# Side chains at the interface of a minibinder and a DUF2750 protein

The target surface covered by this 74-residue minibinder was a patchwork of strands, loops and helices on a DUF2750 domain-containing protein. A short binder strand paired with the target's backbone, the following loop ran along a target loop, and binder helices lay against hydrophobic and charged side chains nearby.

Target sequence: MTQSNTPNVPNDPSERFNLFFKAAATDKKIWLLIDEHGSVMLNTEDEECVPVWPSEEHALMWATGEWEGFTAEPISLAKWKSRWTHGLEDDELSLVVFPDQEGEGIVLYPDEFEMELTKREAKVKK

Starting binder: LRKAAKLKPSPRRSYFAMWMLLRMYFLELADDDDGEYVEEVKSWKSAEDYRQFSEANPEKNRALYERFLELKAQ

Predicted starting complex, target first:
């Protein structure tokens, strides 16, 4: 039996999407990667996106090279819904869910992201 | 659901994220010795106020960030 010390990063962005929301709803937190100037951002042609990860270890996989010394920061789901959804909308930012290190991920508007969180929270209760 | 997209790293940071984090830690967890930092953080009405502060005061911003890391570790 072989156990990996490396966190699981599925190749399929839809699998990462499902894994993220399951973990976030279960653990009741979302992970960002930050430095003294704020959260990392990844961009499409038209959108600026804040990446989110399901765990500290997943976020820290990105803390290499130019991003050495960045830290993973947890945000509770309660704080996210009360302050972050609205604030990201005001800044016209989107989210990219659990991107892989080639920079691929599913992008959501903040309200879509909150709707999915709420849906997944309902599924893990009881 | 939206389709997957390819994204590139941005040279920008989300100042909203740091503004929210500094408010959370300094308004909830800071002690009496952090009073000057608390008053600075309270003075920001928006992420833009934080951005302007951080760019105008790089040394104070770094000190504030380092104190934030200490509070986080508690």
């Amino acid at each position: 039996m072989t156990q990996s010390n490396t966190p699981n990063v599925p190749n399929d962005p839809s699998e990462r999407f499902n894994l993220f929301f399951k973990a976030a709803a279960t653990d009741k937190k979302i992970w960002l990667l930050i430095d003294e100037h704020g959260s990392v951002m990844l961009n499409t042609e038209d959108e600026e996106c804040v990446p989110v990860w399901p765990s500290e270890e997943h976020a820290l996989m990105w803390a290499t090279g130019e991003w050495e010394g960045f830290t993973a920061e947890p945000i509770s789901l309660a704080k996210w819904k009360s302050r972050w959804t609205h604030g990201l909308e005001d800044d016209e930012l989107s989210l990219v869910v659990f991107p892989d290190q080639e920079g691929e991920g599913i992008v959501l508007y903040p309200d879509e992201f909150e709707m999915e969180l709420t849906k997944r929270e309902a599924k893990v209760k009881k | 659901l939206r389709k997957a997209a390819k994204l590139k790293p941005s040279p920008r940071r989300s100042y909203f994220a740091m503004w929210m984090l500094l408010r959370m830690y300094f308004l909830e967890l800071a002690d009496d010795d952090d009073g000057e930092y608390v008053e600075e953080v309270k003075s920001w009405k928006s992420a833009e106020d934080y951005r302007q502060f951080s760019e105008a005061n790089p040394e104070k911003n770094r000190a504030l960030y380092e104190r934030f890391l200490e509070l986080k570790a508690q």

All structures and binding effects here were computed, not measured, and may be mistaken. Each step mutated the best binder so far, called the parent sequence.

## Step 1: positions 12 and 20

Arginine 12 was changed to proline, and methionine 20 to glutamine. The loop arginine had formed a salt bridge with target Glu48, and the first-helix methionine had rested on target Arg83 and Trp84. The pair pushed predicted binding downward.

Pro12 only grazed target Met41, and Gln20 kept Trp84 but lost Arg83. A stiffer loop, the missing salt bridge or poorer hydrophobic packing could each have contributed.

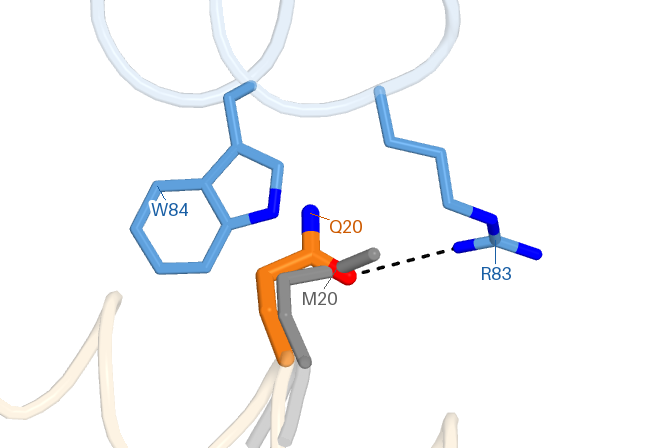
Methionine 20 to glutamine, with the old side chain gray, the new one orange, and target Arg83 and Trp84 blue. Here and below, any dashes link polar atoms that lie close in one sampled model; only those that persist from model to model count as bonds in the text.

## Step 2: position 68

Phenylalanine 68, packed against target Ile34 from the fourth helix, was mutated to arginine. Modelled binding held steady versus the parent sequence.

Arg68 formed a salt bridge with target Glu73, perhaps offsetting the lost packing.

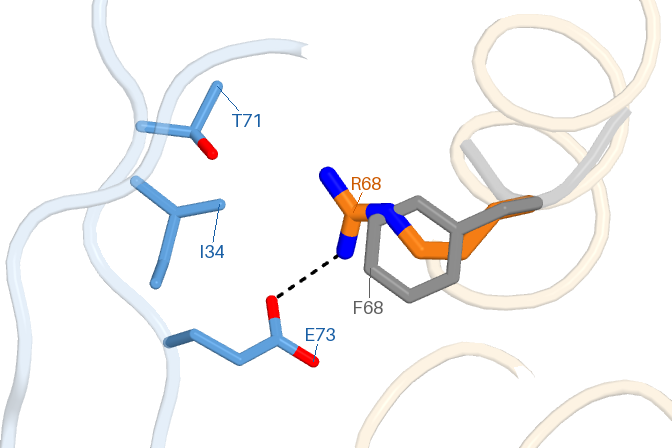
Phenylalanine 68 to arginine, near target Ile34 and Glu73.

## Step 3: position 24

Methionine 24, in the first helix and only brushing target Glu73 and Lys79, was changed to glutamate. Set against the parent sequence, this variant was a stronger predicted binder, and it was carried forward.

Glu24 made only faint contact with Lys79, so direct contacts explained little. Its negative charge plausibly suited the neighborhood of target Lys79 and Arg83.

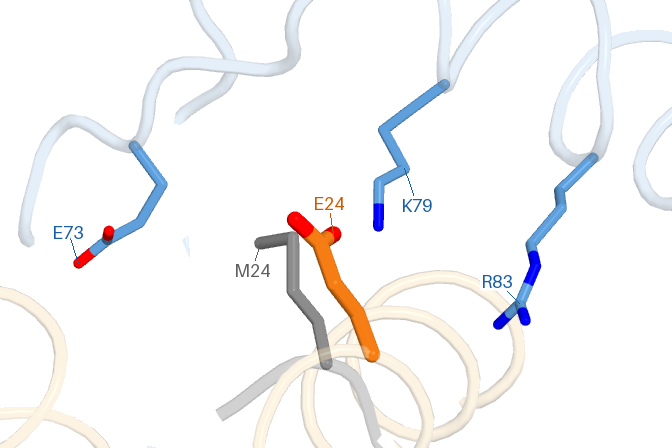
Methionine 24 to glutamate, near target Glu73, Lys79 and Arg83.

## Step 4: position 72

Lysine 72, in the fourth helix and salt-bridged to target Glu73, was mutated to tyrosine. The variant looked like a worse binder than the parent sequence in the prediction.

Tyr72 packed against target Glu73 and Pro74 and hydrogen-bonded to the Pro74 backbone. These contacts apparently could not replace the charge pair.

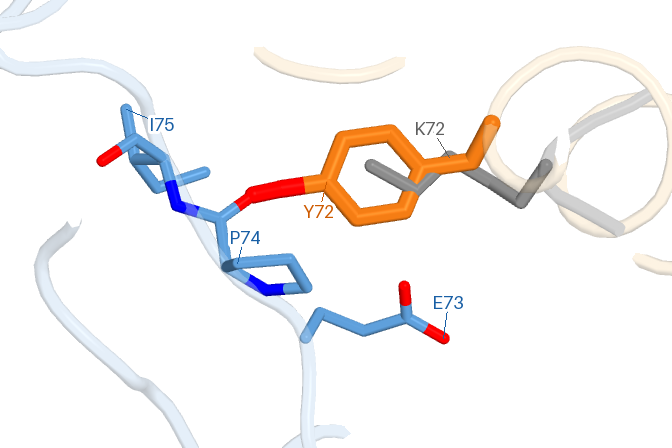
Lysine 72 to tyrosine, beside target Glu73 and Pro74.

## Step 5: positions 1 and 12

Leucine 1, which had no stable contact, was changed to lysine, and arginine 12, the partner of target Glu48, to serine. Together they made computed binding no different.

Lys1 gained a salt bridge with target Glu47 and packed against Val107 and Tyr109, while Ser12 lost the bridge to Glu48. The changes may have cancelled, or neither may have mattered much.

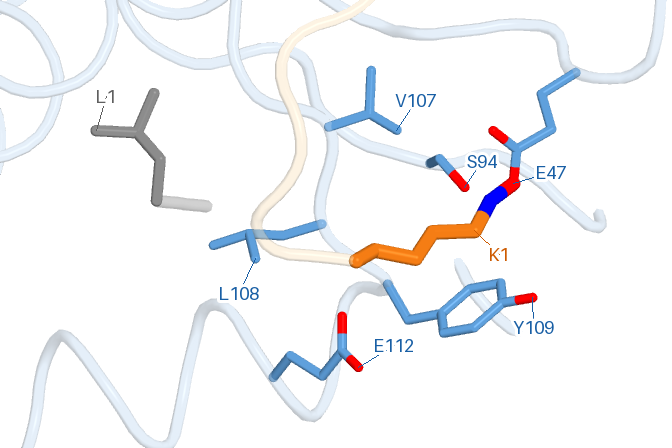
Leucine 1 to lysine near target Glu47, Val107 and Tyr109, with the old binder laid onto the new pose.

## Step 6: position 1

Leucine 1, still without a settled partner, was mutated to valine. With this change, predicted affinity held.

Val1 found no partner either, as might be expected at a loose chain end.

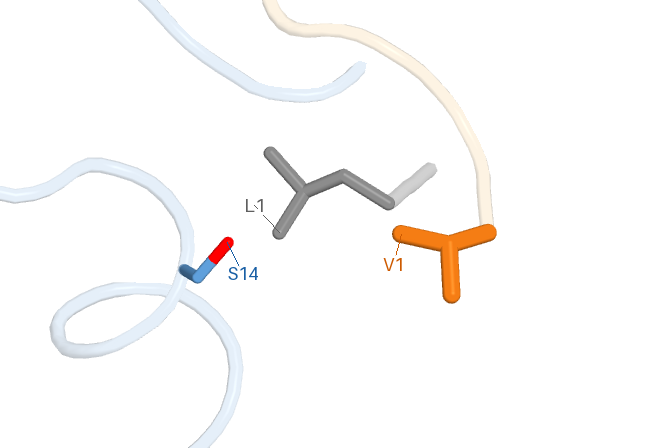
Leucine 1 to valine, with target Ser14.

## Step 7: position 3

Lysine 3, whose backbone hydrogen-bonded to that of target Val107, was changed to arginine. The mutation left modelled binding essentially where it was.

Arg3 kept the charge but only skimmed target Gly105 through Val107, suggesting that the lost bond was dispensable.

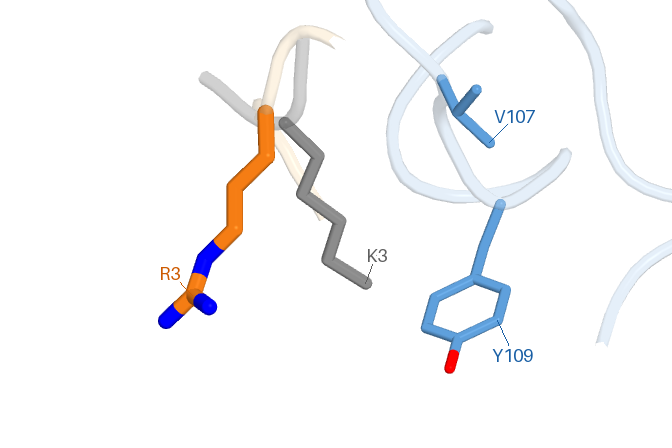
Lysine 3 to arginine, near target Val107 and Tyr109.

## Step 8: position 7

Leucine 7, in the binder's strand, was mutated to proline. It had nestled among target Leu42, Asn43, Thr44, Cys49, Val96 and Val107 and made a backbone hydrogen bond with Gly103. Predicted binding deteriorated versus the parent sequence.

Pro7 lost Cys49, Val107 and the Gly103 bond. Proline is shorter and has no amide hydrogen, so it probably compromised both pocket filling and strand pairing.

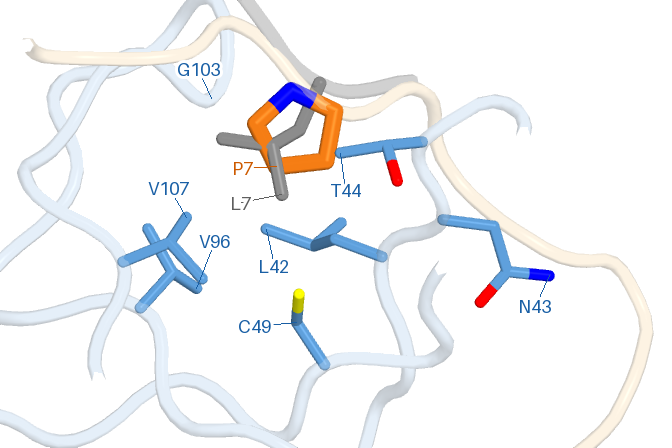
Leucine 7 to proline, among target Leu42, Cys49, Val96, Gly103 and Val107.

## Step 9: position 14

Serine 14, a loop residue touching target Met41 and backbone-bonded to Ser39, was changed to glutamine. Compared with the parent sequence, the variant was a weaker binder in the model.

Gln14 kept both contacts and reached target Val50 and Leu93. Placing a polar amide among hydrophobic side chains probably cost more than the extra packing returned.

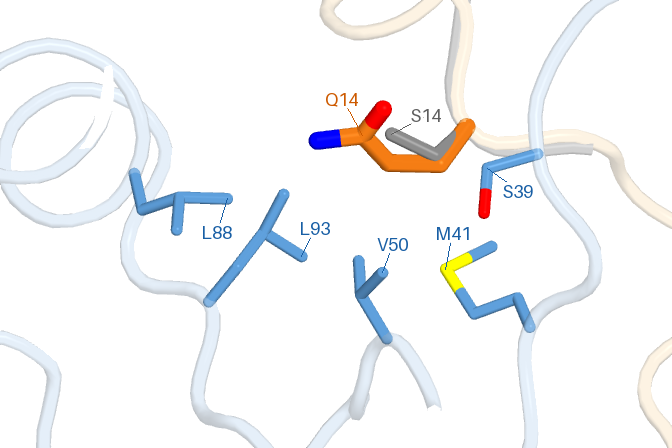
Serine 14 to glutamine, near target Met41, Val50 and Leu93.

## Step 10: positions 13 and 68

Arginine 13 was mutated to methionine, and phenylalanine 68 to tyrosine. The arginine had formed a salt bridge with target Asp35 and lain against His37, Gly38 and Phe70; the phenylalanine had touched target Ile34. Computationally, this looked like a worse binder than the parent sequence.

Met13 lost Asp35 and His37 and shifted toward target Ser39 and Val40. Tyr68 exchanged Ile34 for a hydrogen bond with target Glu73. Either change could have been responsible.

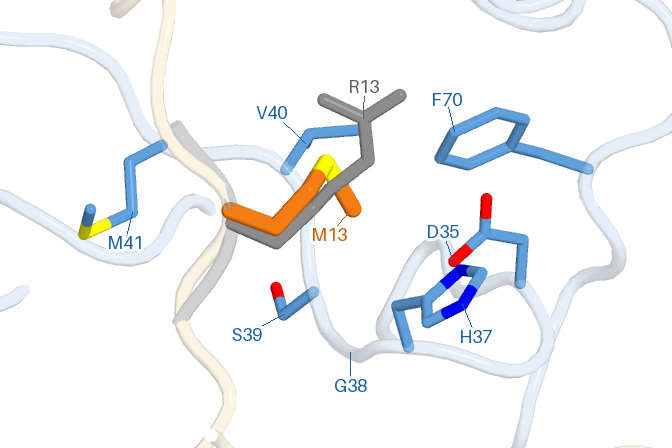
Arginine 13 to methionine, near target Asp35, His37, Gly38 and Phe70.

## Step 11: position 18

Methionine 18, lying on target Ile34, Glu36 and Gly38 from the first helix, was changed to threonine. This made no real difference to predicted binding.

Thr18 stayed against Glu36 and hydrogen-bonded to the backbone of target Asp35 and Gly38, perhaps compensating for reduced packing.

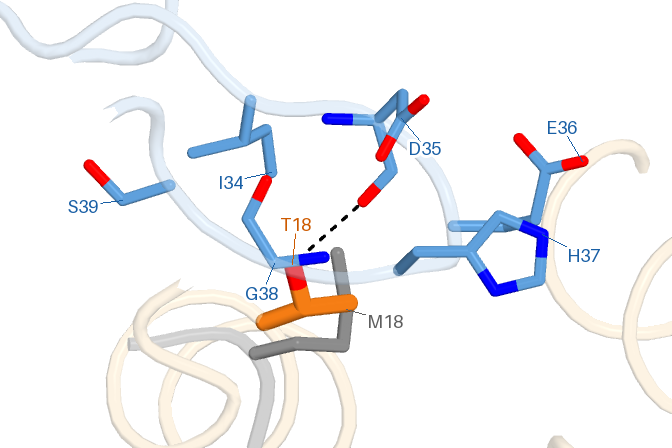
Methionine 18 to threonine, beside target Ile34 through Ser39.

## Step 12: positions 13 and 14

Arginine 13, salt-bridged to target Asp35, was mutated to proline, and serine 14, against target Ser39 and Met41, to alanine. As a result, computed affinity increased, and both mutations entered the parent sequence.

Pro13 packed on target His37 and Gly38 without the salt bridge, and Ala14 preserved the serine's contacts. Proline may have steadied the approach to the first helix, and alanine may have suited its hydrophobic surroundings, but their contributions were not separated.

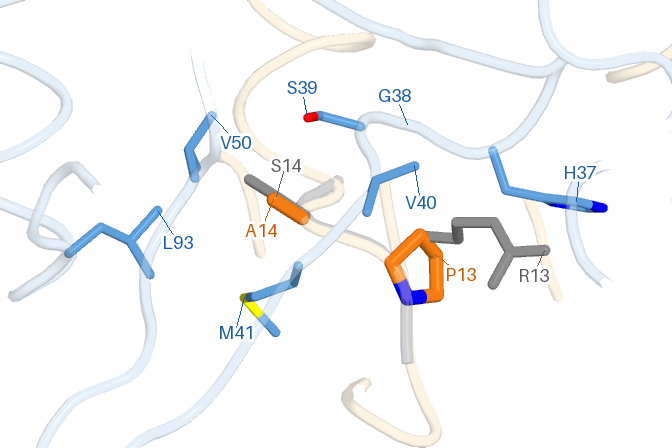
Arginine 13 to proline and serine 14 to alanine, along target His37 through Met41.

## Step 13: position 65

Tyrosine 65, resting on target Asp35 and Glu36 from the fourth helix, was changed to phenylalanine. The mutation moved predicted binding neither up nor down.

Phe65 kept the same contacts, so the hydroxyl seemed unnecessary.

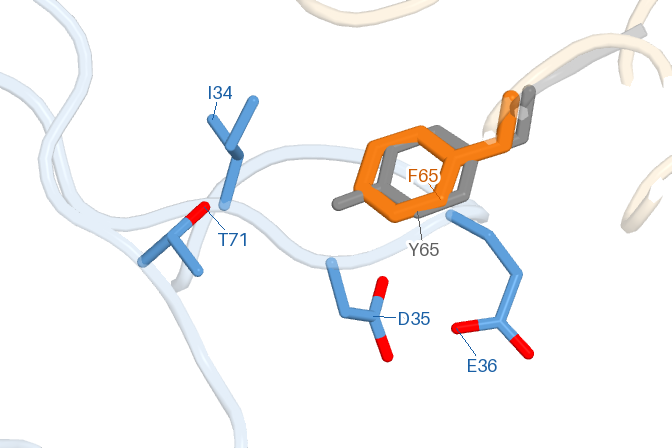
Tyrosine 65 to phenylalanine, against target Asp35 and Glu36.

## Step 14: position 62

Arginine 62, in the fourth helix and salt-bridged to target Glu36, was mutated to alanine. Computed binding stayed level with that of the parent sequence.

Ala62 made no lasting contact. The salt bridge may have been worth little, as is common when water competes for the charges.

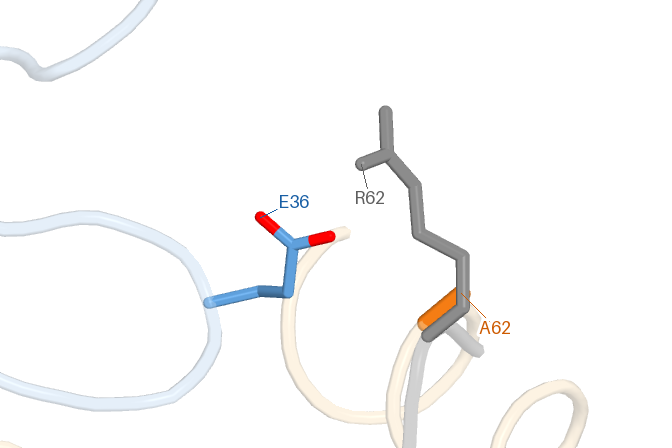
Arginine 62 to alanine, near target Glu36.

## Step 15: position 8

Lysine 8, a loop residue backbone-bonded to target Asn43, was changed to glutamine. Set against the parent sequence, the variant was predicted to be an equivalent binder.

Gln8 retained the bond, which did not involve the side chain.

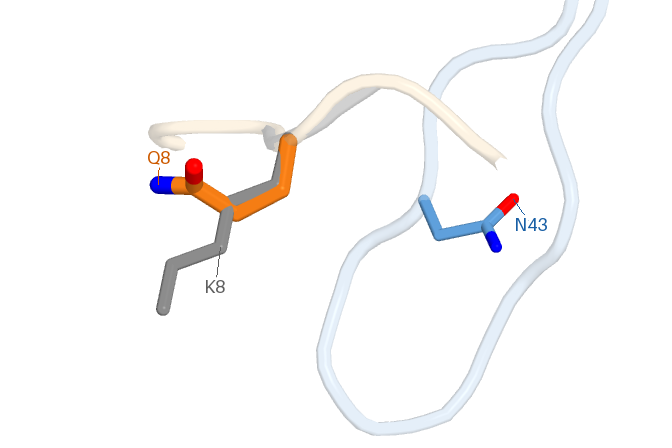
Lysine 8 to glutamine, beside target Asn43.

## Step 16: positions 17 and 65

Alanine 17 was mutated to leucine, and tyrosine 65 to lysine. The first-helix alanine had sat against target Ser39 and Trp84, and the tyrosine against target Asp35 and Glu36. In the model, this looked like a far worse binder than the parent sequence.

No reliable bound arrangement emerged, so new contacts could not be assigned. Leucine may have been too bulky for the site, although losing the ring at position 65 could also have mattered.

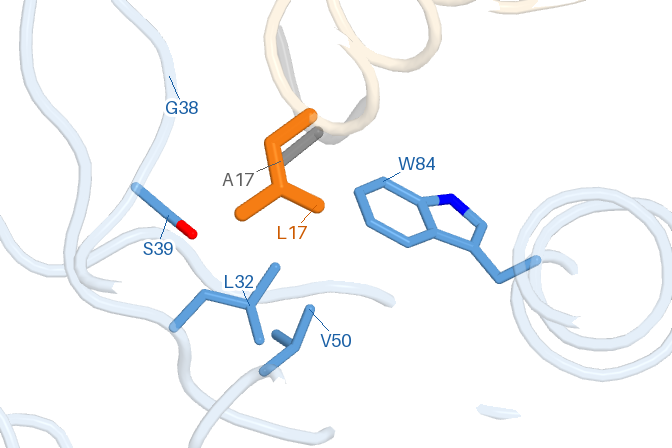
Alanine 17 to leucine, near target Ser39, Val50 and Trp84.

## Step 17: positions 14 and 32

Alanine 14, against target Ser39 and Met41, was returned to serine, and aspartate 32, a loop residue with no stable contact, was changed to glutamate. The pair made predicted binding weaker.

Ser14 kept the Ser39 backbone bond but lost Met41, while Glu32 remained uninvolved. This hinted at a preference for nonpolar alanine, without excluding an indirect effect of Glu32.

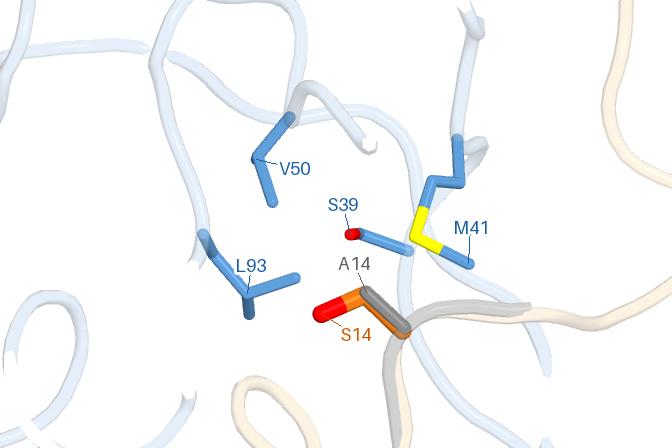
Alanine 14 to serine, near target Ser39 and Met41.

## Step 18: positions 1 and 21

Leucine 1, now touching target Glu112, was mutated to glutamine, and leucine 21, packed from the first helix against target Ile34, Glu73 and Trp84, to phenylalanine. Modelled affinity held after these changes.

Gln1 lost its contact, while Phe21 kept the leucine's partners and added target Ile75. The site apparently had room for a ring.

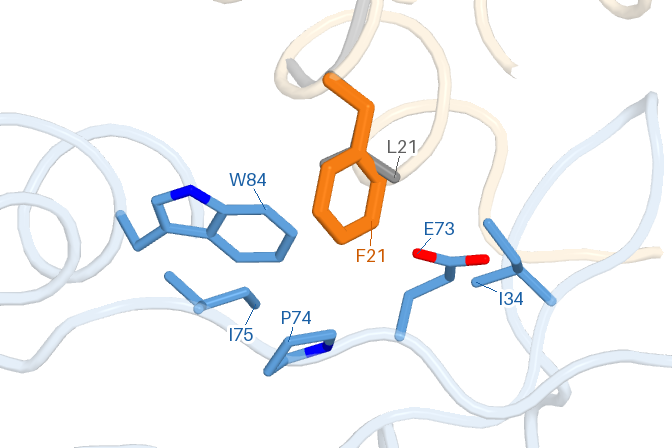
Leucine 21 to phenylalanine, among target Ile34, Glu73, Ile75 and Trp84.

## Step 19: positions 8 and 17

Lysine 8, backbone-bonded to target Asn43, was changed to histidine, and alanine 17, against target Ser39 and Trp84, to glutamate. The pair pushed predicted binding sharply downward.

His8 kept its bond. Glu17 hydrogen-bonded to Ser39 but brought a charge against target Val50 and Trp84. Although not tested alone, it was the likelier cause, since position 8 had tolerated glutamine and both variants enlarging position 17 fared badly.

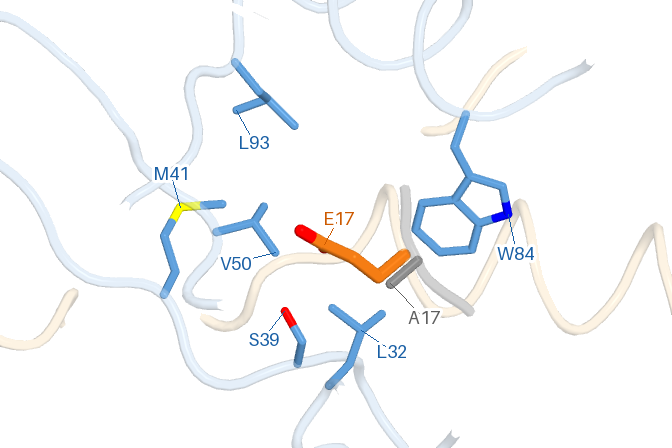
Alanine 17 to glutamate, among target Ser39, Val50 and Trp84.

## What the target asked of a binder

The best design carried arginine 13 to proline, serine 14 to alanine and methionine 24 to glutamate. It was predicted to bind far better than the starting binder, with a confidently modelled interface.

Final binder: LRKAAKLKPSPRPAYFAMWMLLREYFLELADDDDGEYVEEVKSWKSAEDYRQFSEANPEKNRALYERFLELKAQ

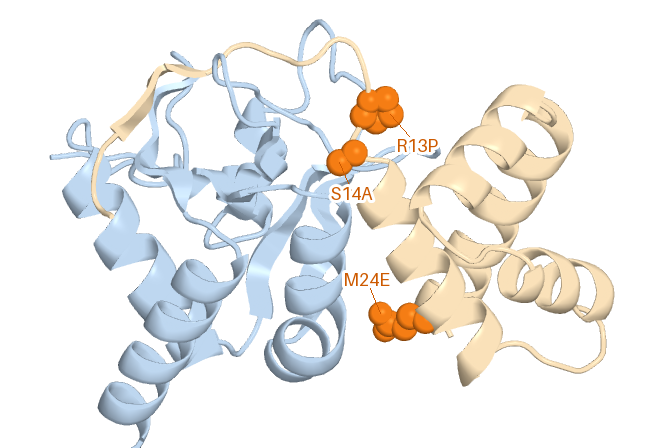
The final complex, with the target pale blue, the binder pale orange, and side chains differing from the start as orange spheres.

The predictions favored an intact binder strand, with Leu7 filling the pocket around target Leu42, Cys49 and Val96, followed by a loop backbone-bonded to target Asn43, Met41 and Ser39. They favored binder Pro13 and Ala14 together, and a small residue at position 17. Binder Phe16, Met20 and Leu21 supplied hydrophobic cover around target Trp84, though none was tested alone.

Charge appeared most useful at binder Glu24, which formed a salt bridge with target Lys79 in the final model, and at binder Lys72, opposite target Glu73. Binder positions 1, 3, 18 and 62 tolerated change, as did positions 8, 65 and 68 when mutated alone. The predictions argued against proline in the strand, polar side chains at position 14, trading away the charge at position 72 and, most strongly though only from paired mutations, bulk or charge at position 17.